The target is mouse (Mus musculus) D-dopachrome decarboxylase.

Target sequence: PFVELETNLPASRIPAGLENRLCAATATILDKPEDRVSVTIRPGMTLLMNKSTEPCAHLLVSSIGVVGTAEQNRTHSASFFKFLTEELSLDQDRIVIRFFPLEAWQIGKKGTVMTFL

Starting minibinder sequence: SEEERERLRRQLRELLEALKALRERLVRVLRDRGEAERAGDERRLRDAEDQERQVRQQIRALMARIEAHAKEHGFPEAEAVLW

This is the structural model for those sequences.
């Protein structure tokens, strides 16, 4: 899985070790091996949400086979929101999550796509 | 042999179908857990949480079997399931 956190919170306000805890949380929420989770954190972004630049965040979640239905994503969303509000002290109305179902042909690795590995 | 490789690929497909079924079961268990929480039904909640742990453990074990099967027998495309 790929999980990308974009926020206008400055780097100084990102809790230490967040990348590791987000990695572990993602593995648990998606039931995927932790060593196949890629975490990116982008603090200090220019973000406008609901016409406001107050603290906010986008979480982008990409994976194969586990983010393809509303039922799956509703369950994931509840767990990720709990994690993010606790870690970043953001109100729920300042967080948006986007889910991106992937197929093997959409992931490049070793100079090819995972379909041909 | 081609016959042996076809047999091993069939085994992989069976593991992938089992994984799909377990993921569908997990969604239902999580829905039941949410309903129990909203209703304040503590016994139903504890039972759903136990079922959740069991299904997640089964999923993780099955993922490990899929990974081992794909690595041992040369089905690297199954690695995608781990992502």

The structures described here and the effect of every mutation come from computational prediction, not from measurement.

## Design 1: Leu82 to Phe

Mutating Leu82 to Phe, at the end of the binder's third helix, is predicted to strengthen binding, and this design becomes the parent. Both side chains rest against target Pro33 and Arg36. The flat ring may fit the proline and the arginine better, although the unchanged partners leave that uncertain. Nearby, binder Glu79 gains contact with target Leu117, while binder Met63 eases away from target Lys32.

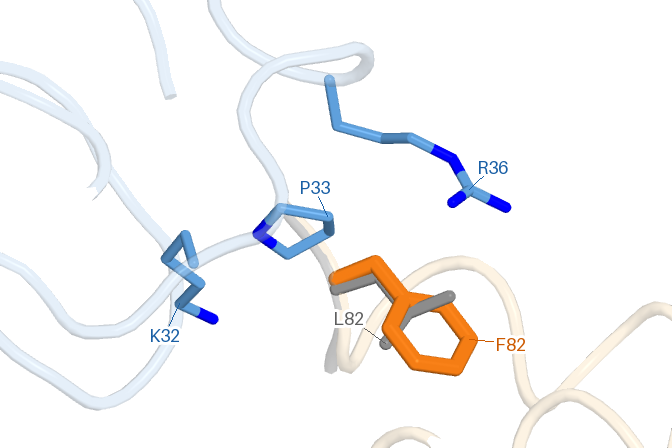
Leu82 to Phe, with the old side chain in gray, the new one in orange, and target Lys32, Pro33 and Arg36 in blue. The close-ups each come from a single predicted structure, whose polar contacts are dashed; a bond that most other predictions lack is treated as absent in the text.

## Design 2: Arg23 to Glu and Met63 to Ser

Arg23 to Glu in the first helix and Met63 to Ser in the second together leave predicted binding about the same, so the parent stays. Arg23 sits near the like charge of target Lys32. Glutamate removes that pairing but only grazes target Gly65 and Val66. Ser63 gives up methionine's faint contact with target Asp31, Lys32 and Pro33. Either both mutations matter little or their effects cancel.

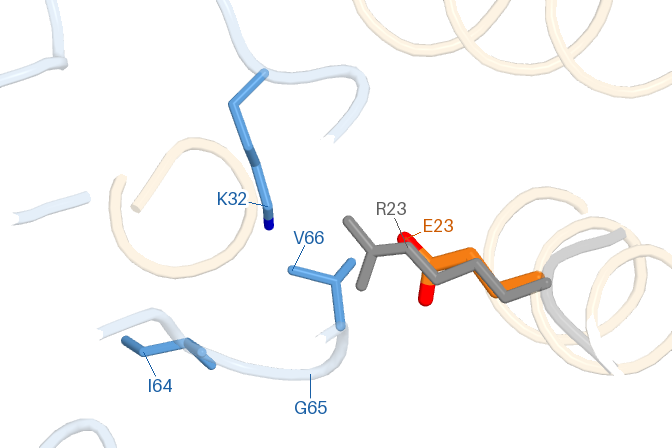
Arg23 to Glu beside target Lys32, Ile64, Gly65 and Val66.

## Design 3: Trp83 to Phe

At the binder's C-terminus, Trp83 to Phe makes no appreciable difference to predicted binding and is not kept. The smaller ring still meets target Phe2, Arg36 and Met114, though it no longer reaches Lys109. The residue's backbone keeps its hydrogen bonds to target Ser63 and Ile64, which may be why a smaller side chain is tolerated.

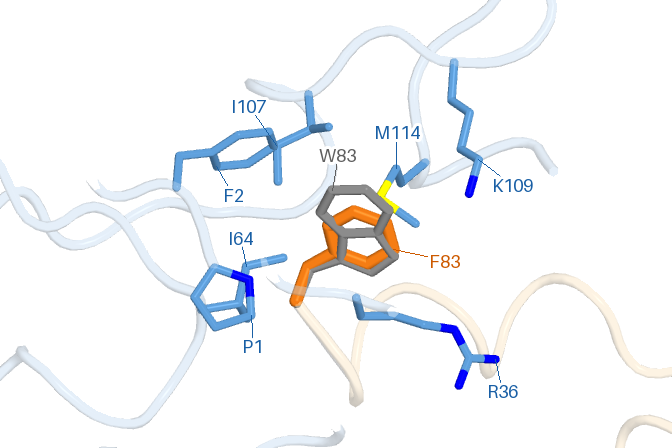
Trp83 to Phe among target residues including Phe2, Arg36, Lys109 and Met114.

## Design 4: Val81 to Gln

Val81 to Gln, in the third helix, is predicted to weaken binding, and valine stays. Either residue makes a backbone hydrogen bond to target Lys32, so the local contact does not explain the loss. Farther away, binder Leu30 and Arg56 lose their packing against target Thr75 and Asp31, respectively, while other contacts form, including a salt bridge from binder Arg31 to target Glu71. The mutation may alter how the whole binder sits.

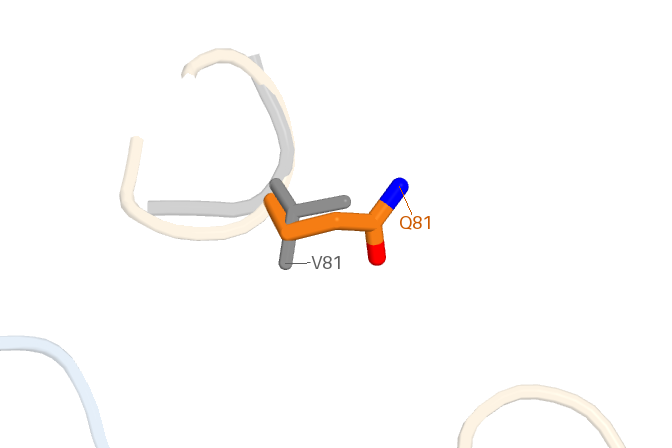
Val81 to Gln, with no target residue near enough to be drawn.

## Design 5: Arg23 to Trp and Trp83 to Gln

Combining Arg23 to Trp with Trp83 to Gln is predicted to strengthen binding slightly, and both pass into the new parent. In the first helix, Trp23 replaces a positive charge near target Lys32 with a broad ring lying against target Gly65 and Val66. Glycine leaves its backbone exposed, a natural resting place for a flat side chain.

At the terminus, Gln83 retains the backbone hydrogen bonds and the contact with target Met114, but trades target Phe2, Arg36 and Lys109 for packing against Ile64 and Ile107. Binder Arg31 also gains a salt bridge to target Glu71. This design alone cannot assign the gain to either mutation.

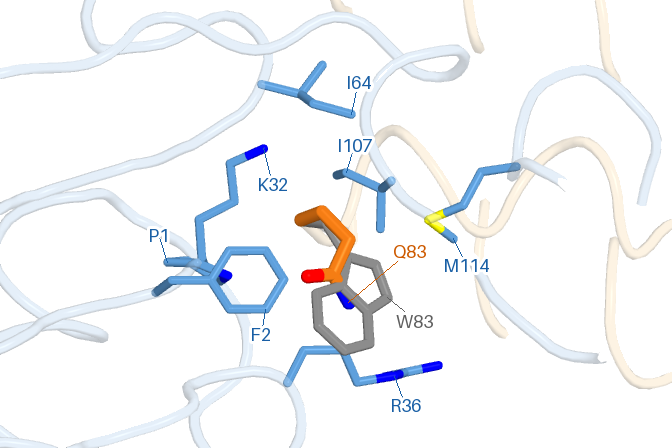
Trp83 to Gln, with target residues including Phe2, Arg36, Ile64, Ile107 and Met114.

## Design 6: Ala80 to Met

Predicted binding is essentially unchanged by Ala80 to Met in the third helix, and the parent is retained. Alanine only brushes target Ile64, Ala104 and Met114, whereas methionine reaches far enough to settle against Ile64 and Ala104. The added nonpolar contact brings no net benefit, perhaps because of offsetting shifts such as binder Val27 losing contact with target Glu71.

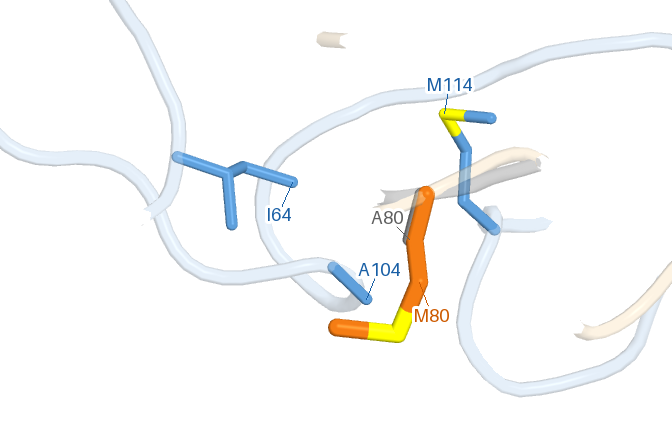
Ala80 to Met facing target Ile64, Ala104 and Met114.

## Design 7: Ala80 to Val

Ala80 to Val has little effect on predicted binding, so alanine remains. The branched side chain touches target Ile64, Ala104 and Met114 more fully, but its binder neighbors Pro76 and Glu79 lose contact with target Leu117 and Met114, respectively. Binder Val27 again leaves target Glu71. As with methionine, extra bulk seems to exchange some contacts for others.

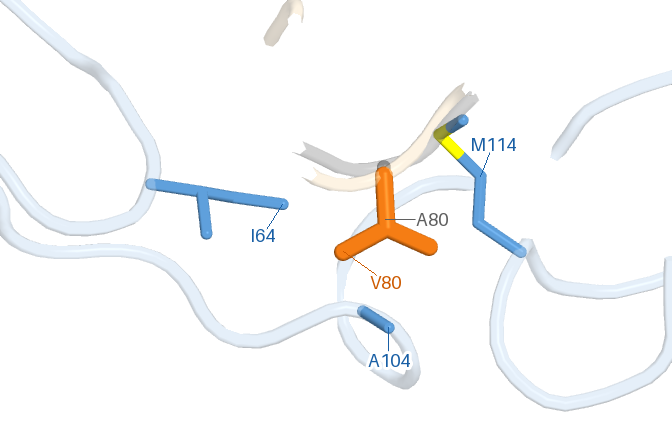
Ala80 to Val next to target Ile64, Ala104 and Met114.

## Design 8: Phe82 to Glu

Changing Phe82 to Glu is predicted to weaken binding greatly, and the mutation is dropped. In the parent, this third-helix ring covers target Pro33 and Arg36. With glutamate, the binder cannot be placed reliably on the target, so there are no new contacts to interpret. A plausible reading is that the site needs nonpolar packing, which a negative charge cannot replace even beside an arginine.

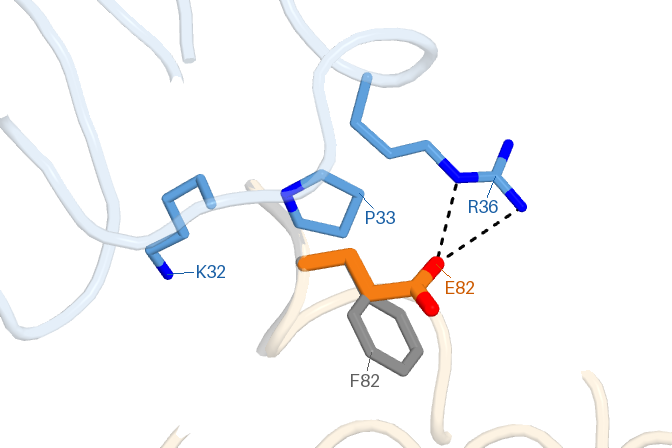
Phe82 to Glu, shown with target Lys32, Pro33 and Arg36.

## Design 9: Arg56 to Asn

In the second helix, Arg56 to Asn is predicted to weaken binding sharply, and arginine is kept. Arg56 lies along target Asp31 and forms a salt bridge with it, while the shorter, neutral asparagine scarcely reaches that residue. Binder Phe82 also loses its contact with target Arg36. The arginine's length and charge probably anchor this helix to the target loop that carries Asp31.

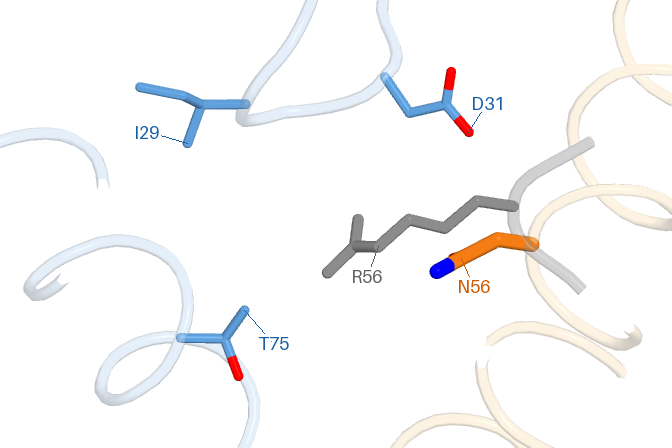
Arg56 to Asn near target Ile29, Asp31 and Thr75.

## Design 10: Gln83 to Trp

Gln83 to Trp restores the original terminal residue and is predicted to strengthen binding slightly, making this design the parent. The side chain leaves target Ile64 and Ile107 and returns to Phe2 and Arg36, keeping the Met114 contact and the backbone hydrogen bonds. An indole plausibly suits these aromatic and cationic neighbors a little better than an amide does.

This design differs from design 1 only by Arg23 to Trp, which points to Trp23 as the source of the gain in design 5.

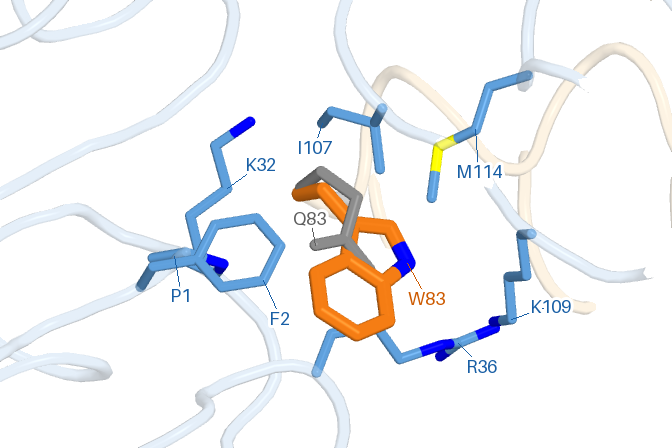
Gln83 to Trp among target residues including Phe2, Arg36, Ile107 and Met114.

## Design 11: Trp23 to Asp and Leu30 to Tyr

The first-helix mutations Trp23 to Asp and Leu30 to Tyr are together predicted to weaken binding, and neither is carried forward. Asp23 makes no stable contact with the target, giving up the tryptophan's hold on Gly65 and Val66. Tyr30 meets the same target residues as leucine: Glu71, Gln72 and Thr75. The lost packing at position 23 is a plausible cause, but a cost from tyrosine cannot be excluded.

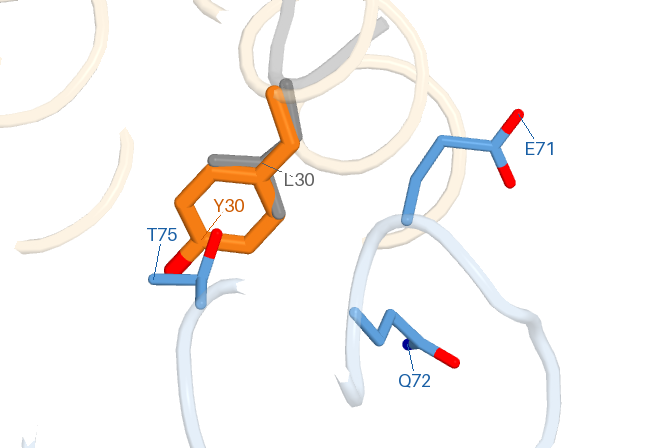
Leu30 to Tyr against target Glu71, Gln72 and Thr75.

## Design 12: Trp83 to Phe

With Trp23 now in the parent, Trp83 to Phe again leaves predicted binding about level and is not adopted. Phenylalanine preserves the packing with target Phe2, Arg36 and Met114, as well as the backbone hydrogen bonds. Binder Glu79 shifts from target Lys109 and Leu117 toward Met114, which suggests that its salt bridge to Lys109 is dispensable.

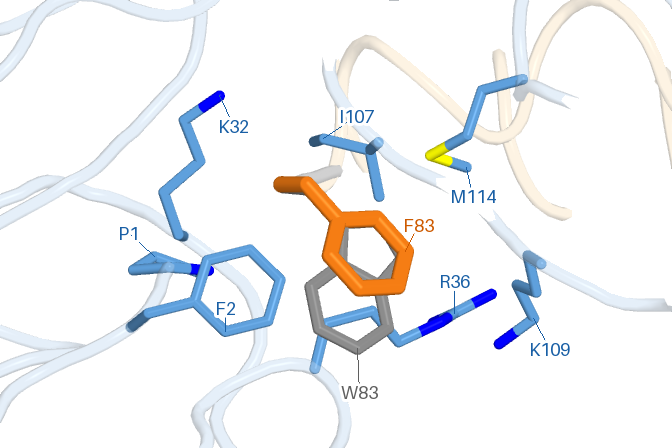
Trp83 to Phe, with target residues including Phe2, Lys32, Arg36 and Met114.

## Design 13: Trp83 to Val

Trp83 to Val is predicted neither to strengthen nor to weaken binding noticeably, so the parent stands. Valine loses target Arg36 but keeps Phe2 and Met114 and adds packing with Ile64 and Ile107. The hydrogen bonds to target Ser63 and Ile64 persist. Tolerance of so much smaller a residue suggests that backbone placement matters more here than ring size.

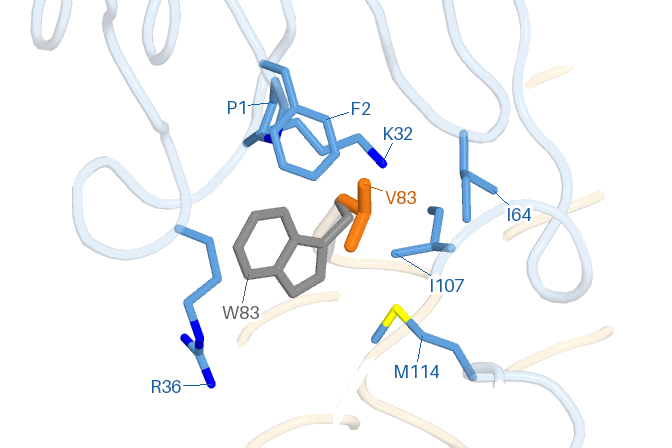
Trp83 to Val surrounded by target residues including Phe2, Ile64, Ile107 and Met114.

## Design 14: Ile59 to His

Mutating Ile59 to His in the second helix is predicted to weaken binding, and isoleucine stays. Isoleucine makes only glancing contact with target Asp31. Histidine presses against it, and the neighboring binder Arg60 loses its salt bridge to that aspartate. Histidine may therefore displace a more useful charge pair, although binder Val27 also loses contact with target Glu71.

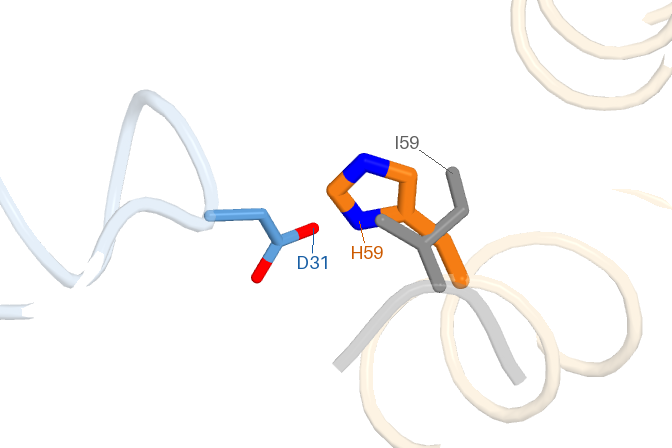
Ile59 to His beside target Asp31.

## Design 15: Glu79 to Phe and Trp83 to Asp

Glu79 to Phe in the third helix, paired with Trp83 to Asp at the terminus, is predicted to weaken binding severely, and both are discarded. In the parent, Glu79 forms salt bridges with target Arg36 and Lys109 and touches Leu117, while Trp83 lies against target Phe2, Arg36 and Met114. The mutant has no dependable modelled placement. Removing the salt bridges, adding a carboxylate beside nonpolar residues, or both could be responsible.

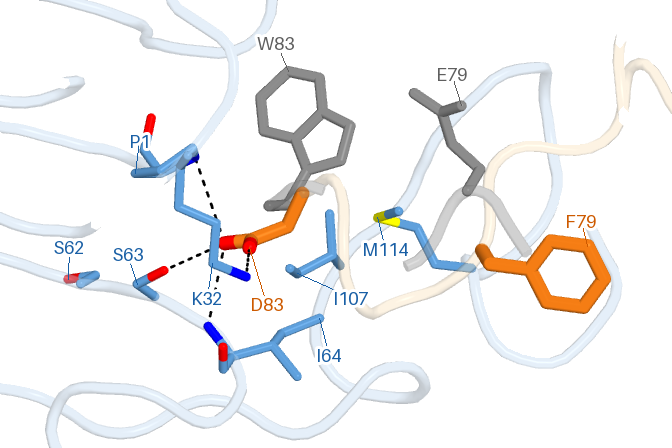
Glu79 to Phe and Trp83 to Asp, with target residues including Lys32, Ser63, Ile64 and Met114.

## Design 16: Val27 to Ser and Trp83 to Phe

Together, Val27 to Ser and Trp83 to Phe are predicted to weaken binding, leaving the parent in place. Val27, in the first helix, nestles against target Thr69, Glu71 and Gln72. Serine hydrogen bonds to Thr69 and still touches Gln72, but it loses Glu71, and binder Arg31 loses its salt bridge to that same glutamate.

Phe83 keeps the tryptophan's contacts and is neutral alone in design 12, so Ser27 is the likely cause. Its hydrogen bond apparently does not repay the lost packing and charge pairing.

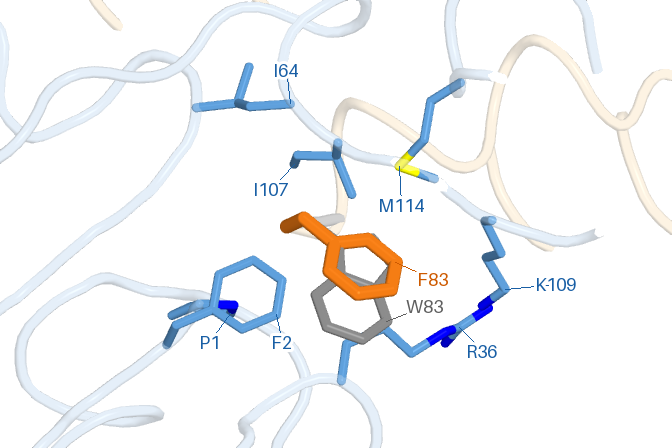
Trp83 to Phe near target residues including Phe2, Arg36, Ile64 and Met114.

## Design 17: Phe82 to Leu

Reverting Phe82 to Leu leaves predicted binding much as it is, and the parent keeps phenylalanine. Leucine covers the same target Pro33 and Arg36, and binder Met63 regains contact with target Lys32. The advantage of the ring in design 1 is thus not evident once Trp23 is present, and the contacts do not show why.

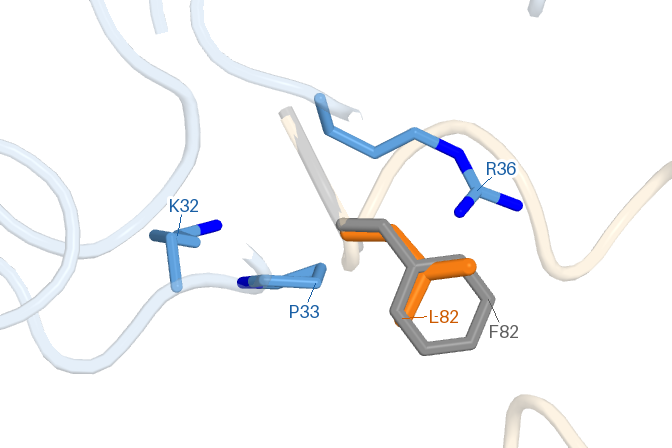
Phe82 to Leu alongside target Lys32, Pro33 and Arg36.

## Design 18: Trp23 to Gln

Trp23 to Gln is predicted to weaken binding, so tryptophan stays. Glutamine only skims target Val66, where the indole covers both Gly65 and Val66. Along the same helix, binder Val27 loses its packing and Arg31 its salt bridge with target Glu71, though binder Arg38 pairs with that glutamate instead. This single mutation supports the inference that a broad ring at position 23 helps seat the first helix.

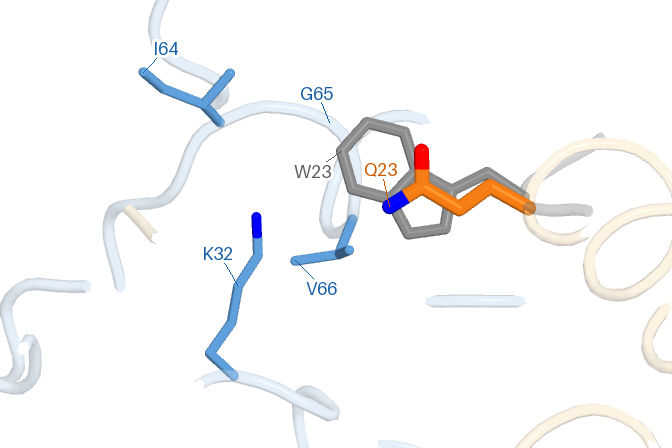
Trp23 to Gln facing target Lys32, Ile64, Gly65 and Val66.

## The final design and what the target favors

The best design overall is design 10, which carries Arg23 to Trp and Leu82 to Phe and is predicted to bind far more strongly than the starting minibinder.

Final sequence: SEEERERLRRQLRELLEALKALWERLVRVLRDRGEAERAGDERRLRDAEDQERQVRQQIRALMARIEAHAKEHGFPEAEAVFW

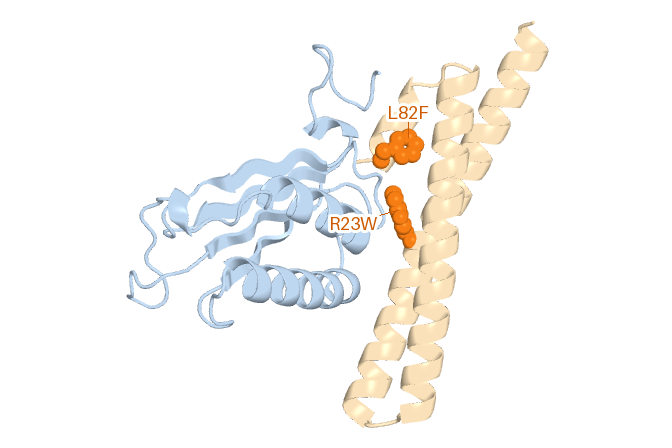
The final complex, with the target in pale blue, the binder in pale orange, and the changed side chains, Trp23 and Phe82, as orange spheres.

On the binder's first helix, the predictions favor tryptophan at position 23, lying over target Gly65 and Val66, where none of the polar or charged alternatives makes comparable contact. They also favor valine over serine at position 27, against target Thr69, Glu71 and Gln72. Binder Leu30 and Arg31 extend this patch, though neither is tested alone.

On the second helix, they favor long, positive side chains around target Asp31. The evidence is direct for binder Arg56 and indirect for Arg60, whose salt bridge disappears when position 59 becomes histidine.

Near the C-terminus, they favor a hydrophobic residue at position 82 against target Pro33 and Arg36, with phenylalanine matching or exceeding leucine. Position 83 holds backbone hydrogen bonds to target Ser63 and Ile64 and accepts tryptophan, phenylalanine or valine, with glutamine slightly behind. Binder Glu67 and Glu79 pair with target Arg36, but their individual value is unresolved, and enlarging Ala80 brings no gain.

The predictions argue most strongly against glutamate at position 82, asparagine at position 56, and the combination of Phe79 with Asp83. They also disfavor glutamine at position 81, even though that residue meets the target only through its backbone.